Mutating a minibinder against ribosomal protein eS24

The target is small ribosomal subunit protein eS24 from a Thermoprotei archaeon.

Target sequence: MERPYQVDIKEDRVNKLLGRREVKLIIRHEFRGTPSRRDVKEILSKIFDIPPENIYIRRIETIYGSCISEVHAHLYFDKERGEALEPEYIKERDRRGEEK

Starting binder: GKGNMRLRLTLITEDGEIAEEREFDENGNLIVYRKYESDSKNFFLRIAIYDEDGKVVSASIEFVPKSELSLIDSVLDEMKEIFKEYIKKAKEQ

Predicted complex (target, then binder):
Amino acid sequence: MERPYQVDIKEDRVNKLLGRREVKLIIRHEFRGTPSRRDVKEILSKIFDIPPENIYIRRIETIYGSCISEVHAHLYFDKERGEALEPEYIKERDRRGEEK
Amino acid sequence: GKGNMRLRLTLITEDGEIAEEREFDENGNLIVYRKYESDSKNFFLRIAIYDEDGKVVSASIEFVPKSELSLIDSVLDEMKEIFKEYIKKAKEQ
Repeated sequence: MERPYQVDIKEDRVNKLLGRREVKLIIRHEFRGTPSRRDVKEILSKIFDIPPENIYIRRIETIYGSCISEVHAHLYFDKERGEALEPEYIKERDRRGEEK
Repeated sequence: GKGNMRLRLTLITEDGEIAEEREFDENGNLIVYRKYESDSKNFFLRIAIYDEDGKVVSASIEFVPKSELSLIDSVLDEMKEIFKEYIKKAKEQ
């Protein structure tokens, strides 16, 4: 039996100047490996009802030896703002993850 | 708090449509129940806790094949216990 991802939202802030929602969250993933960036984007998409292409994962950090990962993400009101504002290495990393 | 926190279960088809929705108040009463006909084979199960401002504070997310929909009640029961903890914290400030 597969366990669901259990998510706690630690910070959820709207940055109107940058046109984005800034979230920090904890994902508990017992009996599963660390979620991929694609998995995290899908999880956030389902939680916040926002297209995955508007979501940029800034950081995923798994606590060593645990099933707990901390995620920092930006959720843009529209995709064009994310493409304009996010660093190139973030966009390149996300593109590679989406091809899997 | 004012007792406005909600626990909401949403069963979402692969196309993003709602197949079923259940919402509970802080006393555990089912206050919304909606179910729609669907021929989908697979679903995303979202069970989420919303604070008094309607913002999500916690959620359980799972991919569920139609054959495993019986697992919904078990996952929901776990989230109801977590919901009680959030209600308790809200009362304590």

All structures and outcomes here are computed predictions, unverified by experiment.

Round 1 gives the starting binder Lys55Arg and Tyr86Pro, and it is predicted to bind the target far worse. Originally, loop residue Lys55 hydrogen bonds to the backbone of target Asp12, and Tyr86 hydrogen bonds to target Asp8. The variant cannot be placed reliably. Proline is the natural suspect, since it removes the hydroxyl and can disrupt the helix it sits in, but this pair does not isolate it.

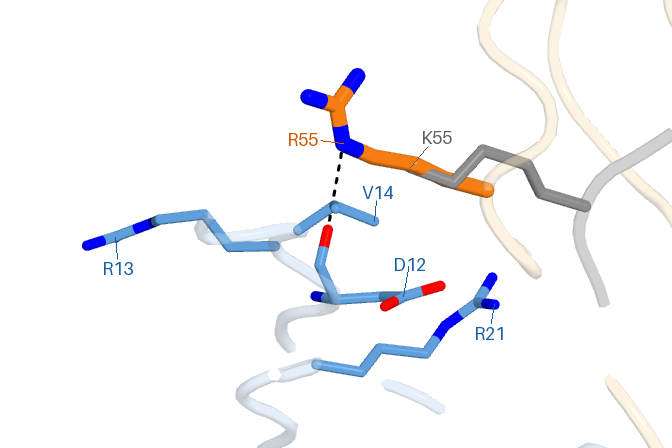
Binder Lys55Arg, old side chain gray and new orange, with target Asp12, Arg13, Val14 and Arg21 in blue. Each close-up shows one of several predicted models, with close polar atoms joined by dashes; a bond that most other predictions lack is treated as absent in the text.

In round 2, the Phe44Met and Arg46Ser variant's predicted affinity sinks below that of the start, still the current lead. Both positions lie on the binder's fourth strand. Phe44 rests against target Glu42 and Lys46, while methionine keeps only the lysine. Arg46 forms a salt bridge with target Asp49 and a hydrogen bond to the target's Lys46 backbone, and serine seems too short for either.

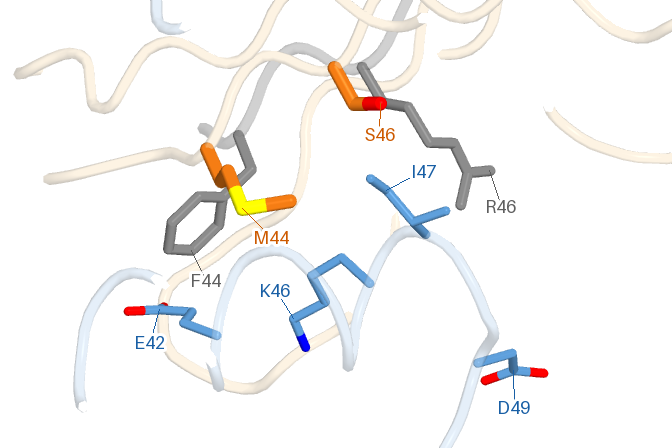
Binder Phe44Met and Arg46Ser with target Glu42, Lys46, Ile47 and Asp49.

The round 3 variant, Glu78Arg, is expected to show stronger binding than the current lead. Glu78, on the binder's helix, forms a salt bridge with target Arg3, whereas the new arginine has no lasting partner on the target. The contacts do not explain the gain. Glu78Arg is carried forward.

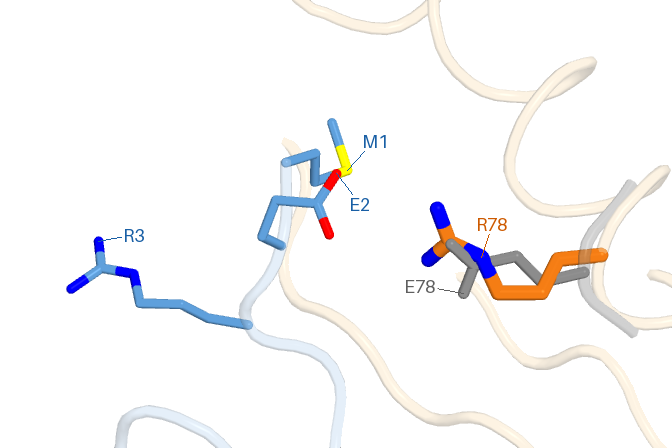
Binder Glu78Arg with target Met1, Glu2 and Arg3.

Given Ser58Arg and Ala59Val in round 4, the binder is predicted to bind much worse. Both sit on its fifth strand, which pairs with a target strand through backbone hydrogen bonds. Ser58 hydrogen bonds to target Gln6, Asp8 and the Val7 backbone. Arginine gains a salt bridge to Asp8, but loses the Val7 bond and brings its charge near target Arg28. Valine still touches target Ile47 but lacks alanine's backbone bond to target Gln6. This stretch may have little room for larger side chains.

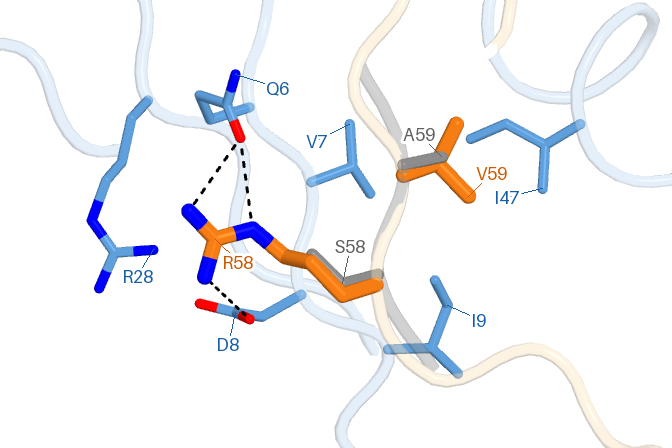
Binder Ser58Arg and Ala59Val with target Gln6, Val7, Asp8, Ile9, Arg28 and Ile47.

With Ser60Asp and Leu71Gln in round 5, computed affinity falls far below the current lead's. Ser60, on the pairing strand, only grazes target Pro4, Tyr5 and Gln6, and the binder's helical Leu71 lies against target Met1. No dependable complex emerges. A charge beside the paired strands could be costly, as could making a hydrophobic contact polar.

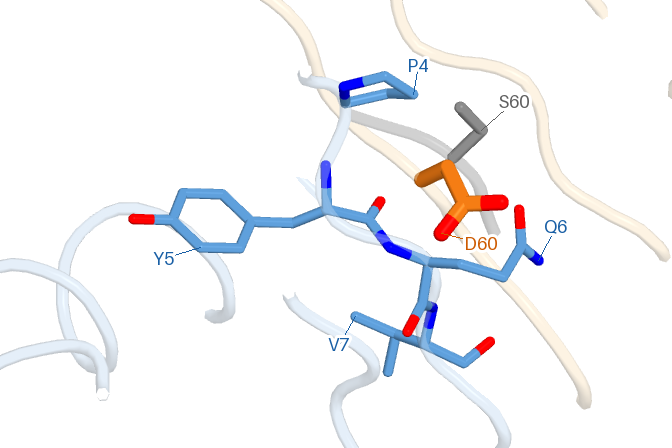
Binder Ser60Asp, overlaid on the earlier design's pose, with target Pro4, Tyr5, Gln6 and Val7.

Round 6 brings Arg46Lys and Ser60Leu, and this variant is expected to bind more strongly than the current lead. The binder's new lysine keeps the salt bridge to target Asp49, lies against the target helix at Lys46 and Ile47, and hydrogen bonds to the backbone of both. Binder Leu60 offers target Pro4 a nonpolar surface where serine hardly reached. Either change could be responsible, and both are kept.

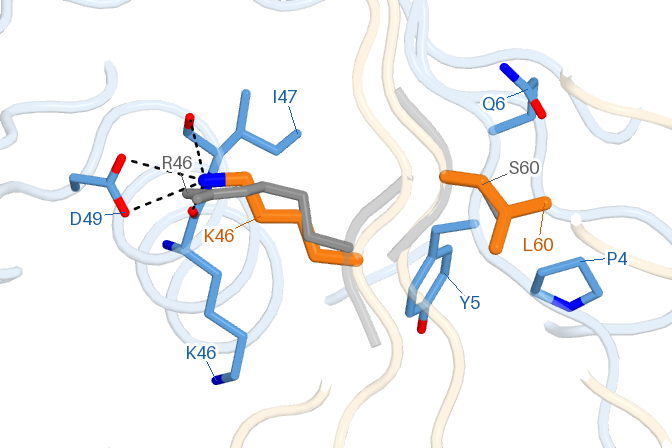
Binder Arg46Lys and Ser60Leu with target Pro4, Tyr5, Gln6, Lys46, Ile47 and Asp49.

If the binder takes Val56Ile and Ser58Met in round 7, it is predicted to bind worse. Its loop residue Val56 nestles against target Ile47 and Phe48, but isoleucine retains only Ile47. Methionine leans on target Gln6 and gives up serine's hydrogen bonds, plausibly a poor trade on such a polar patch.

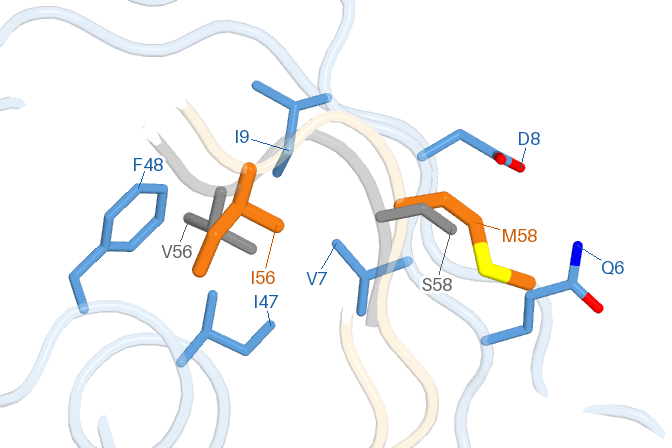
Binder Val56Ile and Ser58Met with target Gln6, Val7, Asp8, Ile9, Ile47 and Phe48.

In round 8, the Lys55Asp and Ala59Ser variant's modelled affinity drops far below the current lead's. Its placement is uncertain, so any explanation rests on the old contacts. Aspartate would put a negative charge beside target Asp12, and serine would put a hydroxyl where alanine's methyl meets the hydrophobic target Ile47.

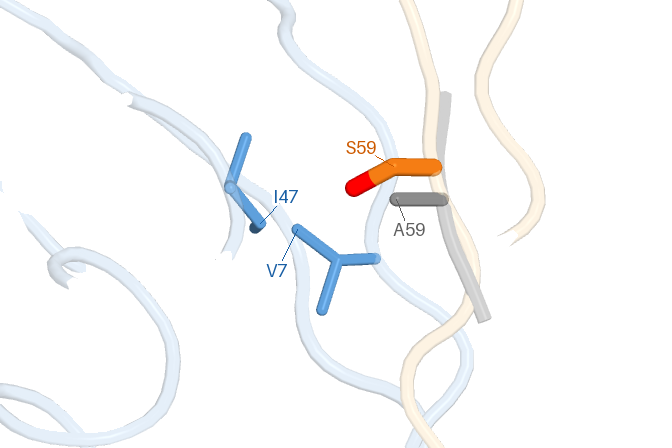
Binder Ala59Ser with target Val7 and Ile47.

The round 9 variant, Val57Tyr with Ala59Ser, is expected to show much weaker binding than the current lead. Binder Val57 and Ala59 pair backbone to backbone with target Ile9 and Val7, respectively, and the variant has no trustworthy bound arrangement. Ala59Ser is common to this loss and the previous one, which makes it suspect, though the bulky tyrosine could also upset the pairing.

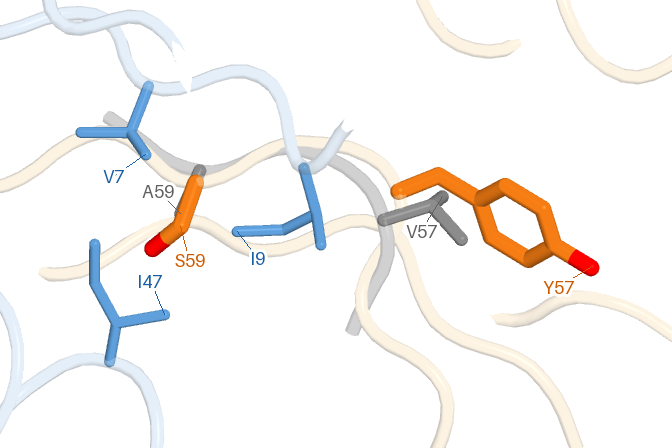
Binder Val57Tyr and Ala59Ser, overlaid on the earlier design's pose, with target Val7, Ile9 and Ile47.

Give the binder Val56Leu and Leu60Ala, as round 10 does, and it is predicted to bind far worse. The new leucine still meets target Ile47 and Phe48, and the alanine still meets target Pro4, though with less surface to offer. Elsewhere, binder Arg78 comes near the like-charged target Arg3, and binder Lys46 stops resting against target Lys46. These modest shifts do not fully explain so large a loss.

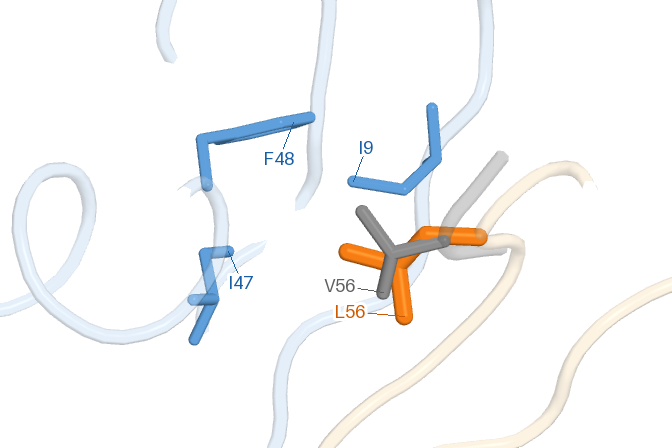
Binder Val56Leu with target Ile9, Ile47 and Phe48.

With Lys46Tyr and Val56Trp in round 11, computed affinity sinks far below the current lead's. Tryptophan reaches target Val7, Ile9 and Leu25 as well as Ile47 and Phe48. However, tyrosine only brushes target Lys46, forfeiting the salt bridge and the bonds to the target helix, while binder Ser58 and Ala59 lose hydrogen bonds to the target strand. The added hydrophobic contact apparently cannot make up for these polar losses.

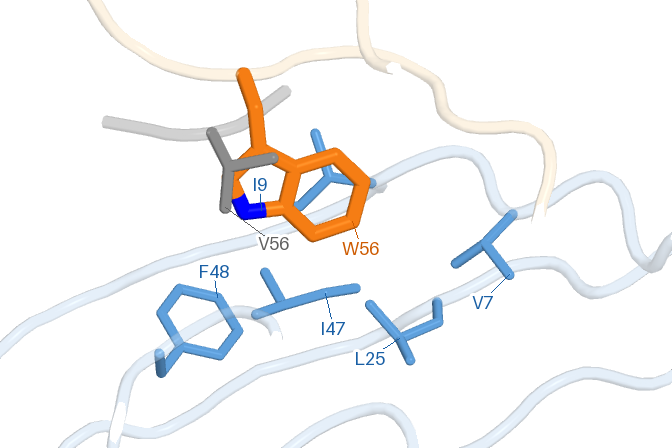
Binder Val56Trp with target Val7, Ile9, Leu25, Ile47 and Phe48.

Round 12 combines Ala59Gly and Glu62Arg, which are expected to leave binding much weaker than the current lead's. The variant finds no convincing position on the target. Glycine removes the methyl facing target Ile47 and may loosen the pairing strand, while arginine reverses the charge next to target Pro4. Their effects cannot be separated here.

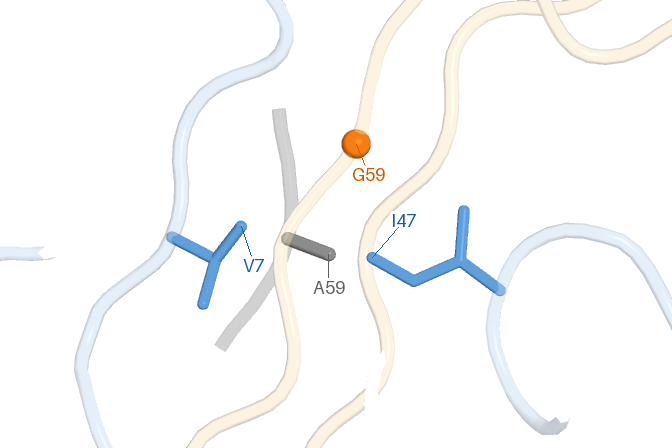
Binder Ala59Gly with target Val7 and Ile47.

If the binder receives Thr10Arg in round 13, it is predicted to bind about as well as the current lead. Thr10, on its first strand, has no stable contact with the target, and arginine merely skims target Asp49. An opposite charge in the vicinity seems insufficient, and the mutation is not kept.

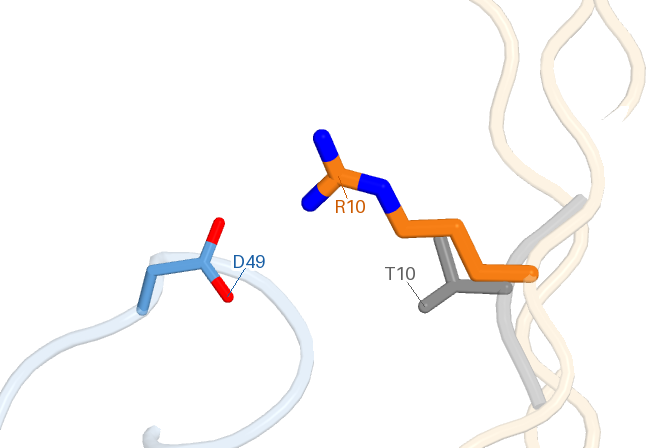
Binder Thr10Arg with target Asp49.

In round 14, the Lys55Arg and Glu62Met variant's modelled affinity rises above the current lead's. Arginine preserves the hydrogen bond to the backbone of target Asp12, though it no longer lies against that residue. Methionine, on the pairing strand, touches target Met1 as well as Pro4, and may suit these nonpolar neighbours better than glutamate. Neither mutation is tested alone, and both are carried forward. Arginine being tolerated here also points toward the proline as the trouble in round 1.

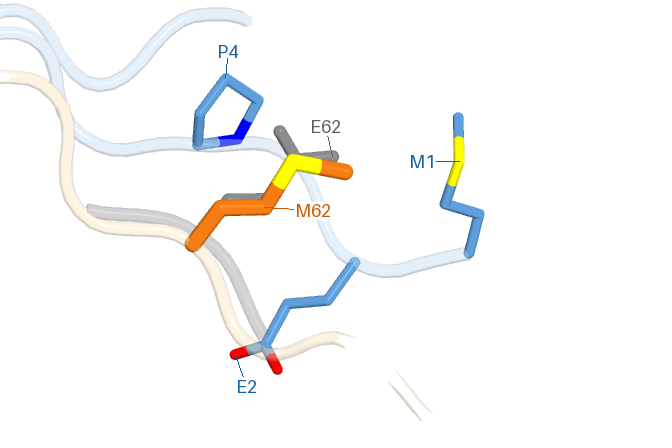
Binder Glu62Met with target Met1, Glu2 and Pro4.

The round 15 variant, Val57Ile with Leu76Val, is expected to show binding on par with the current lead. Binder position 57 holds target Ile9 through its backbone, which isoleucine, another good strand former, does too. Position 76, on the binder's helix, has no persistent target contact with either residue. Neither mutation is retained.

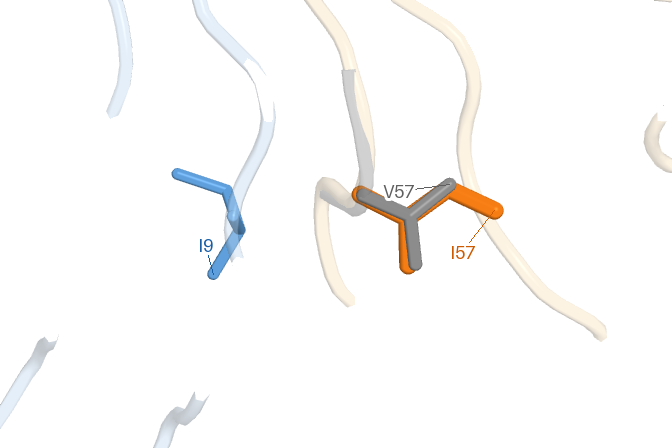
Binder Val57Ile with target Ile9.

Given Ser58Met and Val64Leu in round 16, the binder is predicted to bind worse. Methionine again swaps serine's hydrogen bonds for simple contact with target Gln6, and binder Lys46 loses part of its hold on the target helix. Position 64, further along the pairing strand, engages the target neither before nor after. Together with round 7, this suggests that losing the serine is the problem.

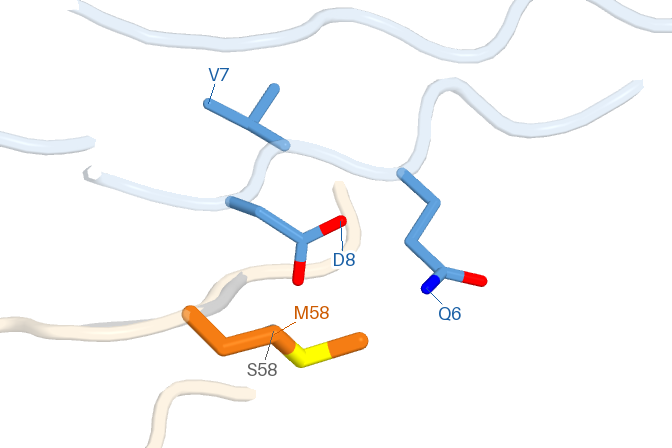
Binder Ser58Met with target Gln6, Val7 and Asp8.

The best design overall comes from round 14. It carries Arg46Lys, Lys55Arg, Ser60Leu, Glu62Met and Glu78Arg, and is predicted to bind far better than the start, with a confidently modelled interface.

Final binder: GKGNMRLRLTLITEDGEIAEEREFDENGNLIVYRKYESDSKNFFLKIAIYDEDGRVVSALIMFVPKSELSLIDSVLDRMKEIFKEYIKKAKEQ

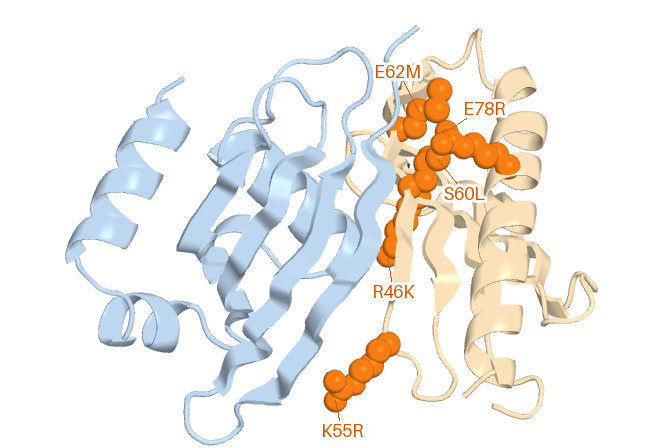
The whole final complex, target pale blue and binder pale orange, with side chains that differ from the start as orange spheres.

For this target, the predictions favor a binder strand whose residues 57, 59 and 61 pair with the backbone of target Ile9, Val7 and Tyr5. Valine or isoleucine serves at 57. The middle does best with small side chains: serine at 58 to hydrogen bond with target Gln6, Val7 and Asp8, and alanine at 59 against target Ile47. Nonpolar leucine at 60 and methionine at 62 appear to suit the target's Met1 and Pro4 patch, alongside binder Leu71.

Against the target helix, the favored binder has valine at 56 on Ile47 and Phe48, with its own Phe44 and Ile61 in support and a lysine at 46 that also reaches target Asp49. It keeps lysine or arginine at 55 by target Asp12, tyrosine at 86 for target Asp8, and arginine at 78 for reasons that remain unclear.

The warnings come from paired mutations, so individual blame is tentative. In the binder, the predictions argue against enlarging 56 or 58, replacing Ala59, removing the positive charge at 46, placing aspartate at 55 or 60, and putting proline in the helix.